Target, a nucleotidyltransferase family protein from Paenibacillus: MITCAHQVGKWSFHEAEQRILTWIAEDEIRMSELQAVRELNLPDWCIGAGYVRNLVWDKLHRYAEPTPLNDVDVVYYDPLCTQESMEKLYEQALQAKLPYRKWSFKNQARMHMLNGNEPFVSTADAMMHWPELMTAVGVRMEPDGALTFICPWGEQALQDLMAMHIRQSPKFKDRVYYEARVRNKGWQVTWPYVRMK

Starting binder, an 83-residue minibinder: DIIKEFIKRLAEHLDPEESREYMKRVRELMRDNAGQDISDADMETELVSAFQQIRRARANNQNDDDDYSDDSDRRRRRRRRRR

This is the structural model for those sequences.
């Protein structure tokens, strides 16, 4: 009989944040991508969603090879220039430089109209309306090269991410869409320890 | 030319004053890279960065509506007189 101590410890915010940023800093591909996006000098930007979540869940499952991540979402907040054509120019620039990802740039200053929300005031504010708490995370590289973790839901989202829990955002009201989305994403197939909450 | 079109598309998002400053920065950027083996992708990155710098400098240092942009106080909204 194997005696195992199940150490399911609650992560402090600081401990989890530092662990995630260390994993990102050790990822040479992500670091080069963060640098390329930083060079665009976009206001209030981060790379979010699966860019952080998938890395964390790969590490927690101790996978030797990263699971596929082709689509990468860069979000930013520019209320002075909200035309979709600007997003396409940023996509063109980054796609030409780093063609192995499918880059998406979305100005959060225009996204409220697509979802019927009140106008957002920042990238972090817009992220609070994403469907899952653990998806509403991001990372930015600062001008000096330091990494900043973006987590508007704070401790709850970080605990969900580290505990491998899928939780609907309280600001995302369309439960039917949410359930279909989670089903179609197949996260629990890719990461068998992930649980709905 | 991919680069010329990229510059044109960026400049279309600027007002005339911003566009003049941007084109000045673009000329400097082209001079600084003359004779360099810079890729189109790296040049596009530089062009976007310069665009953002123009926009930030304008937002921070100049306000045609004055430094008090929150004087969007619309109390000048006149009351209609009924006849």
């Amino acid at each position: 009989m194997i005696t195992c101590a199940h150490q399911v410890g609650k992560w402090s915010f600081h401990e989890a944040e530092q662990r995630i940023l260390t994993w990102i800093a050790e990822d040479e591909i992500r670091m080069s991508e963060l640098q390329a996006v930083r060079e665009l000098n976009l206001p209030d930007w981060c790379i979010g969603a699966g860019y952080v979540r998938n890395l964390v869940w790969d590490k927690l499952h101790r996978y030797a090879e990263p699971t596929p991540l082709n689509d990468v979402d860069v979000v930013y907040y520019d209320p002075l220039c909200t035309q979709e054509s600007m997003e396409k120019l940023y996509e063109q620039a980054l796609q030409a430089k780093l063609p192995y990802r499918k880059w998406s740039f979305k100005n959060q200053a225009r996204m409220h109209m697509l979802n019927g929300n009140e106008p957002f005031v920042s990238t972090a504010d817009a992220m609070m309306h994403w469907p899952e708490l653990m998806t509403a995370v991001g990372v930015r590289m600062e001008p000096d090269g330091a990494l900043t973790f973006i987590c508007p839901w704070g401790e709850q989202a970080l605990q969900d991410l580290m505990a491998m829990h899928i939780r609907q955002s309280p600001k995302f009201k369309d439960r039917v869409y949410y359930e279909a989305r989670v089903r179609n994403k197949g996260w629990q197939v890719t990461w068998p320890y992930v649980r709905m909450k | 030319d991919i680069i010329k079109e990229f510059i044109k598309r960026l400049a279309e998002h600027l007002d005339p004053e911003e566009s003049r400053e941007y084109m000045k920065r673009v000329r400097e950027l082209m001079r600084d890279n003359a004779g360099q083996d810079i890729s189109d992708a790296d040049m596009e990155t530089e062009l976007v960065s310069a665009f953002q710098q123009i926009r930030r400098a304008r937002a921070n240092n100049q306000n045609d509506d004055d430094d008090y942009s929150d004087d969007s106080d619309r109390r000048r909204r006149r009351r209609r007189r009924r006849r």

The site combined a helical face of the target, from Ser85 to Lys97, with the neighboring stretches Glu39 to Pro43 and Asp78 to Gln83. The binder's first helix lay against target Met86, Leu89 and Gln92, while its third ran from target Lys97 past Leu40 and Tyr90 to Asn41 and Asp78. Every structure and every effect on binding described here was computed, not measured.

## Design 1: F6Y/R9H

F6Y/R9H was predicted to destabilize the complex severely. Binder Phe6 and Arg9 had both rested on target Leu89, with Phe6 also touching Gln92 and Arg9 hydrogen-bonding to it. The variant could not be placed reliably. Tyrosine's added hydroxyl or histidine's shorter reach could have been responsible.

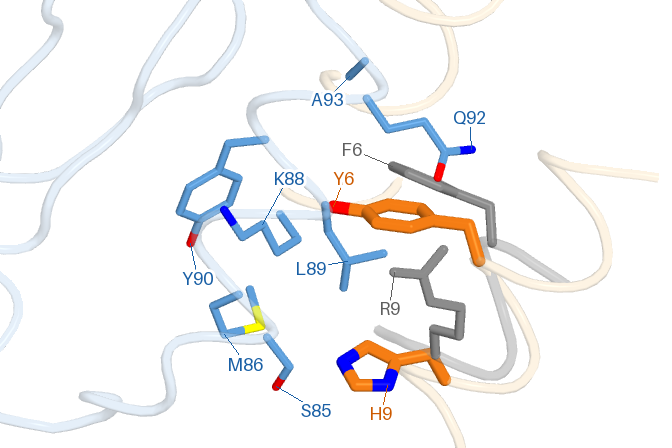
F6Y/R9H overlaid on the earlier pose near target Leu89 and Gln92, with old side chains gray, new ones orange and target residues blue. Here and below, any dashes link polar atoms that lie close in one sampled model; the text goes by what most predictions agree on, which may be fewer bonds.

## Design 2: D42E/R56E

With D42E/R56E, predicted affinity fell sharply. Binder Asp42 had formed a salt bridge with target Lys97, and Arg56 had hydrogen-bonded to Asn41, including its backbone. No dependable pose emerged. One swap lengthened an acid and the other replaced a hydrogen-bond donor with an acceptor, but their effects could not be separated.

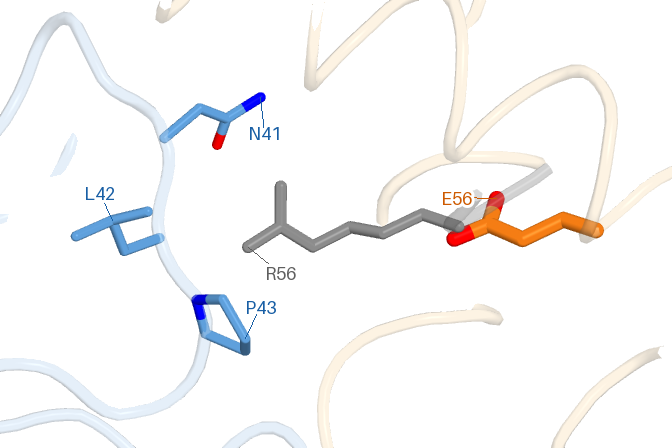
R56E overlaid on the earlier pose beside target Asn41, Leu42 and Pro43.

## Design 3: V48A

The V48A variant was predicted to bind far more weakly. Binder Val48 had nestled against target Leu40 and Tyr90. Removing its methyl groups probably left too little nonpolar contact in this setting, though the new pose was too uncertain to confirm it.

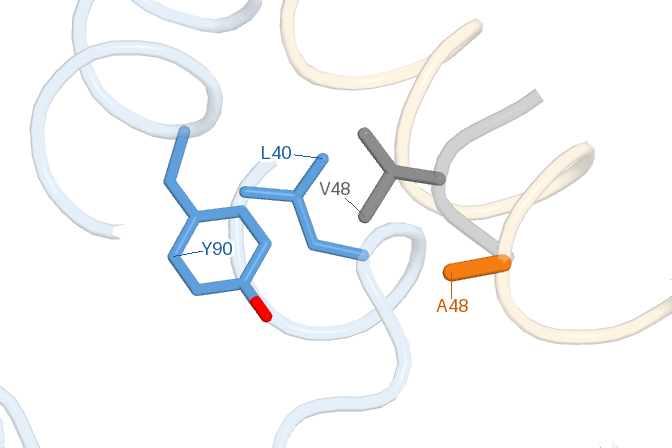
V48A overlaid on the earlier pose near target Leu40 and Tyr90.

## Design 4: F6W/Q52E/R56G

F6W/Q52E/R56G brought a large fall in predicted affinity. Binder Gln52 had touched target Asn41 and hydrogen-bonded to Tyr90. The swaps put a charge there, enlarged the ring beside target Leu89 and removed the binder's Arg56 side chain. Without a credible pose, none could be singled out.

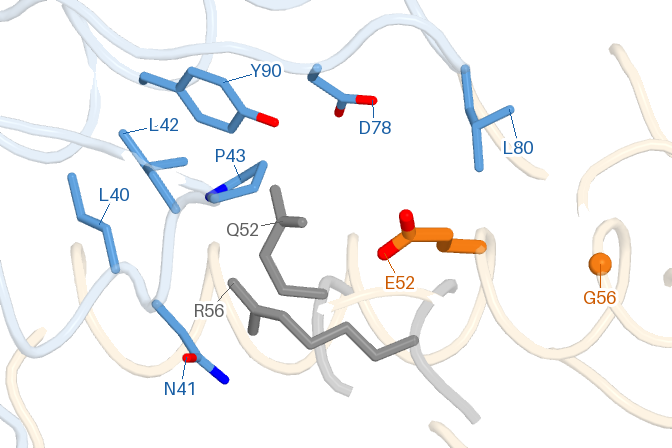
Q52E/R56G overlaid on the earlier pose around target Asn41 and Tyr90.

## Design 5: H13Q

H13Q was predicted to destabilize the complex greatly. Binder His13 had lain against target Cys81, Gln83 and Met86 and hydrogen-bonded to Gln83 and Ser85. Glutamine can also form hydrogen bonds, yet no reliable arrangement was found, suggesting that the flat ring's shape mattered.

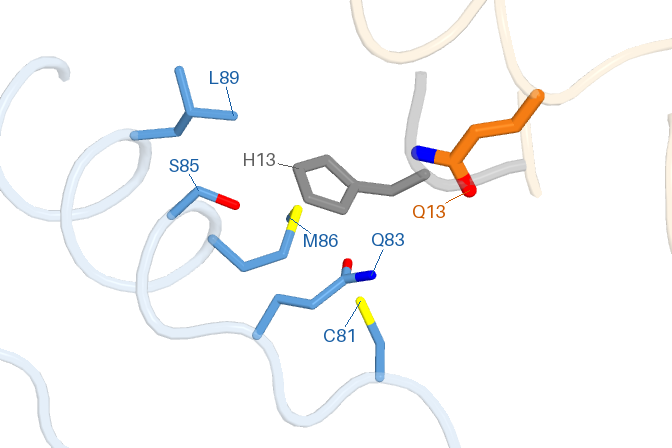
H13Q overlaid on the earlier pose among target Cys81, Gln83, Ser85 and Met86.

## Design 6: Q52N

The Q52N variant was predicted to bind much more tightly. Like glutamine, binder Asn52 touched target Asn41 and hydrogen-bonded to Tyr90, but it added a hydrogen bond to the Leu40 backbone. Shortening the side chain by one carbon apparently placed the amide where it could serve both partners. Binder His13 also settled against target Ser85. This design replaced the start as the running best.

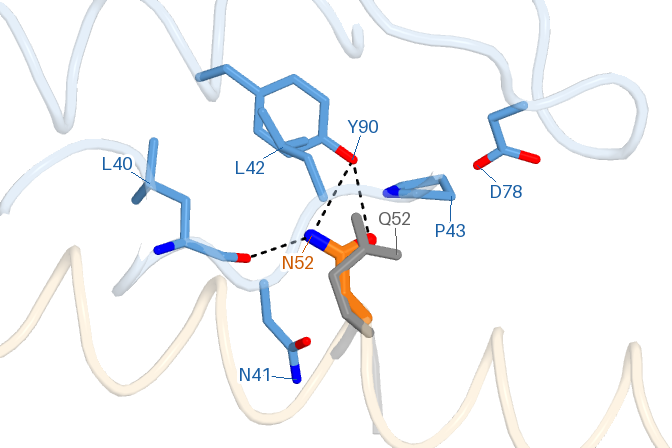
Q52N beside target Leu40, Asn41 and Tyr90.

## Design 7: S49A

Predicted affinity fell with S49A. Serine and alanine alike only grazed target Glu39, Leu40 and Asn41, so the contacts did not explain the loss.

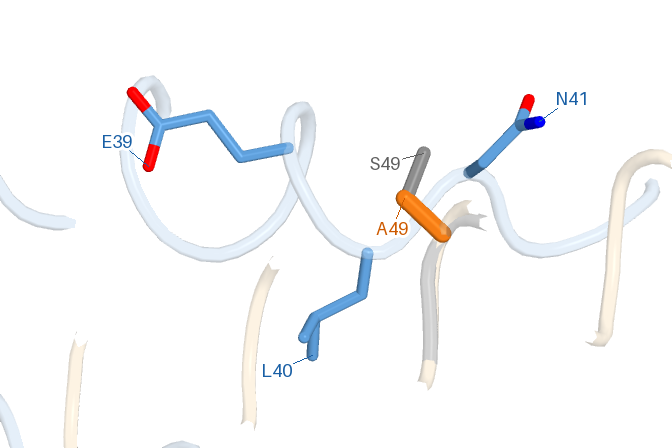
S49A near target Glu39, Leu40 and Asn41.

## Design 8: E44M/V48A/S49A

E44M/V48A/S49A was predicted to stabilize the complex. Binder Glu44 had hydrogen-bonded to target Gln92 and touched Ala93, whereas Met44 laid a nonpolar chain against both. Binder Ala48 kept target Tyr90 but lost Leu40. The pose shifted, giving binder Ala49 a backbone hydrogen bond to target Asn41 and loosening binder His13's fit against Ser85.

Both alanine swaps had been unfavorable alone, although V48A had been tried before Asn52 was present. Smaller side chains may have suited the shifted helix, but no single swap could take the credit. All three entered the running best.

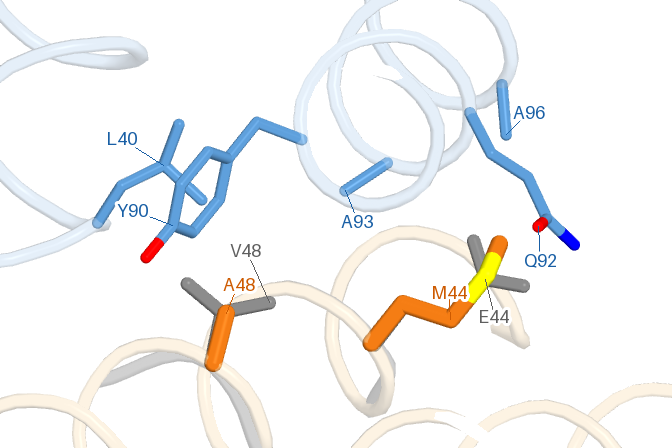
E44M/V48A near target Leu40, Tyr90, Gln92 and Ala93.

## Design 9: N52T

N52T lowered predicted affinity steeply. Binder Thr52 still hydrogen-bonded to the target's Leu40 backbone, but it lost Asn41 and touched Tyr90 without bonding to it. The pose moved, restoring binder His13's fit against target Ser85 but breaking binder Ala49's bond to Asn41. A lone hydroxyl seemed unable to bridge the partners that the amide had joined.

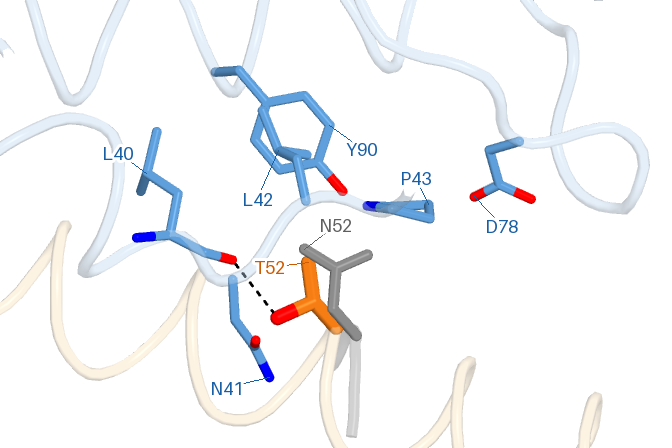
N52T beside target Leu40, Asn41 and Tyr90.

## Design 10: A41K/D42E/M44H

The A41K/D42E/M44H variant was predicted to bind much more weakly, and its placement was uncertain. Binder Ala41 had sat against target Ala96 and Lys97, where a lysine might be crowded or repelled. Binder Glu42 could have disturbed the salt bridge to Lys97, and His44 brought a polar ring to target Gln92 and Ala93. Any of these might have contributed.

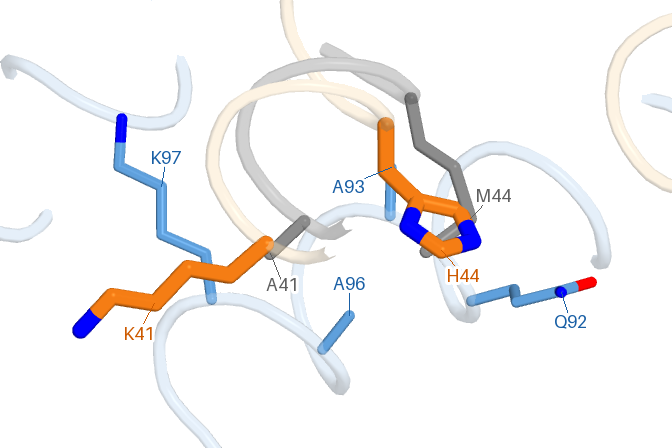
A41K/M44H near target Gln92, Ala93, Ala96 and Lys97.

## Design 11: A49I/R56W

A49I/R56W was predicted to destabilize the complex heavily. Binder Ala49, through its backbone, and Arg56 had both hydrogen-bonded to target Asn41. Bulky hydrophobic side chains may have crowded this polar spot, but there was no trustworthy pose to inspect.

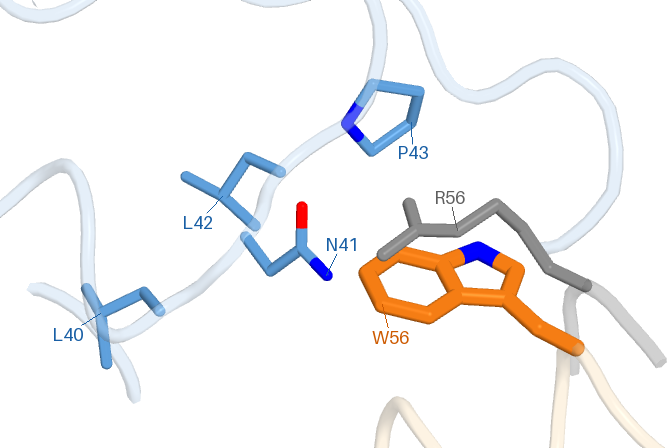
R56W beside target Asn41, Leu42 and Pro43.

## Design 12: N52M/R56L

Predicted affinity dropped far below the running best with N52M/R56L. Binder Met52 touched target Asn41 and Pro43 but lost the hydrogen bonds to Leu40 and Tyr90, while Leu56 merely brushed Asn41. The pose shifted and binder Ala49's backbone bond also went. Nonpolar contact apparently could not replace this polar network.

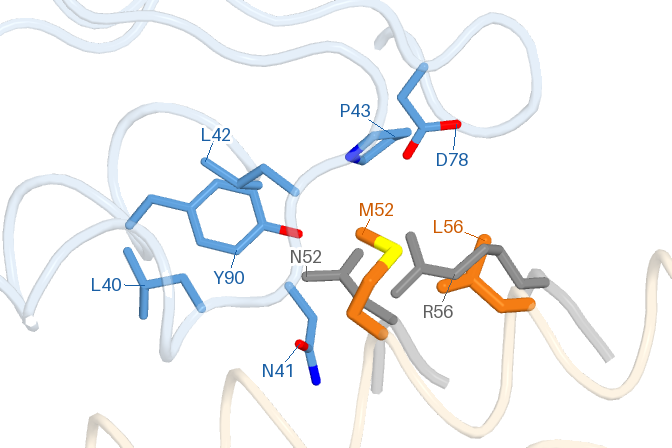
N52M/R56L around target Leu40, Asn41, Pro43 and Tyr90.

## Design 13: N52R

N52R was predicted to make binding far weaker. The binder took a different pose, with Arg52 touching target Pro43 and forming a salt bridge with Asp78. That ion pair evidently did not compensate for abandoning target Leu40, Asn41 and Tyr90.

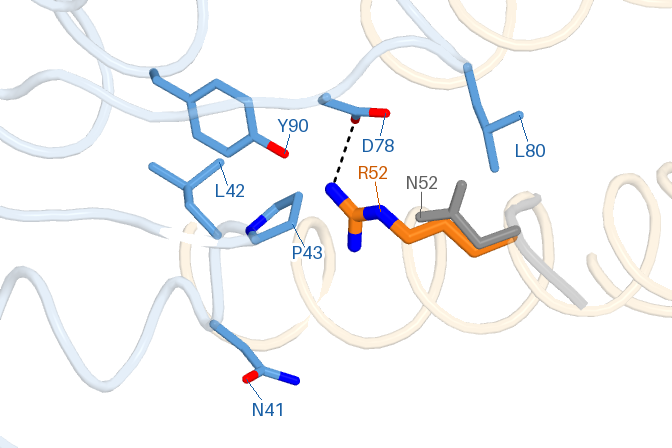
N52R near target Pro43, Asp78 and Tyr90, with the old binder overlaid on the new pose.

## Design 14: R56Q

R56Q left predicted affinity essentially unchanged. Binder Gln56 kept the hydrogen bond to target Asn41's backbone but lost the other bond to that residue, and a shift in pose cost binder Ala49 its own. A positive charge therefore seemed dispensable at position 56. The running best kept its arginine.

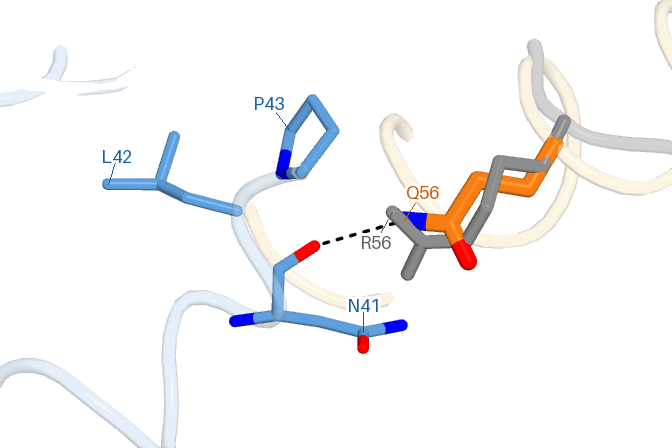
R56Q beside target Asn41, Leu42 and Pro43.

## Design 15: T45I/R55K

With T45I/R55K, predicted affinity rose. Binder Ile45 retained threonine's contacts with target Glu39 and Leu40 and also reached Lys97. Binder Arg55, which by now touched target Leu80 and hydrogen-bonded to its backbone, became a lysine that only skimmed Leu80 and Cys81. As the pose shifted, binder Ala49 traded its bond to target Asn41 for contact with Leu40. Added nonpolar contact plausibly helped, although neither swap was tried alone. Both were kept.

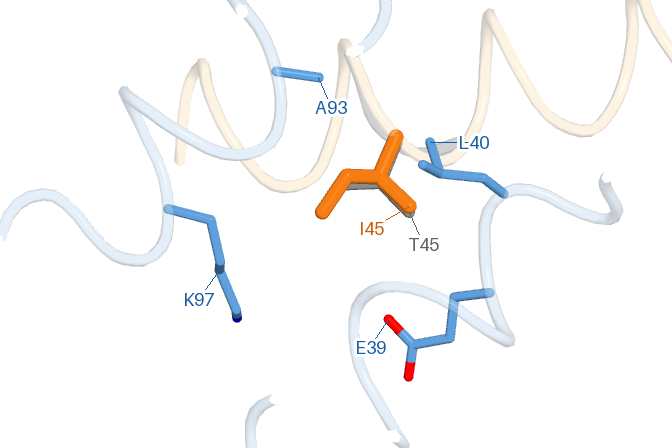
T45I among target Glu39, Leu40, Ala93 and Lys97.

## What the predictions favored

The best design overall carried E44M/T45I/V48A/S49A/Q52N/R55K and was predicted to bind far more tightly than the start, with a confidently modelled interface.

Final binder: DIIKEFIKRLAEHLDPEESREYMKRVRELMRDNAGQDISDADMMIELAAAFNQIKRARANNQNDDDDYSDDSDRRRRRRRRRR

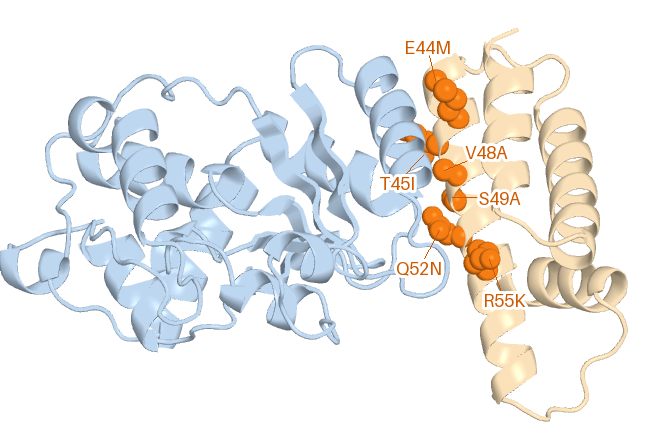
The final complex, with the target pale blue, the binder pale orange and side chains that differ from the start as orange spheres.

The predictions most clearly favored a short amide at binder position 52, bridging the target's Leu40 backbone and Tyr90. Glutamine, threonine and arginine all fared much worse there. They also favored the ring of binder His13 by target Gln83, Ser85 and Met86. Binder Phe6, Arg9, Leu10 and Phe51 covered the target's Met86 and Leu89 patch, while Ala41 and Asp42 met Lys97, though none was tested alone.

In the middle of the third helix, the favored arrangement was nonpolar: larger side chains at binder positions 44 and 45, with alanines at 48 and 49. These came as combinations, and either alanine swap alone was unfavorable where tried. Binder position 56 accepted arginine or glutamine, both hydrogen-bond donors. Combinations that put acidic or bulky hydrophobic residues beside target Asn41, or a lysine facing Lys97, were ones the predictions advised against.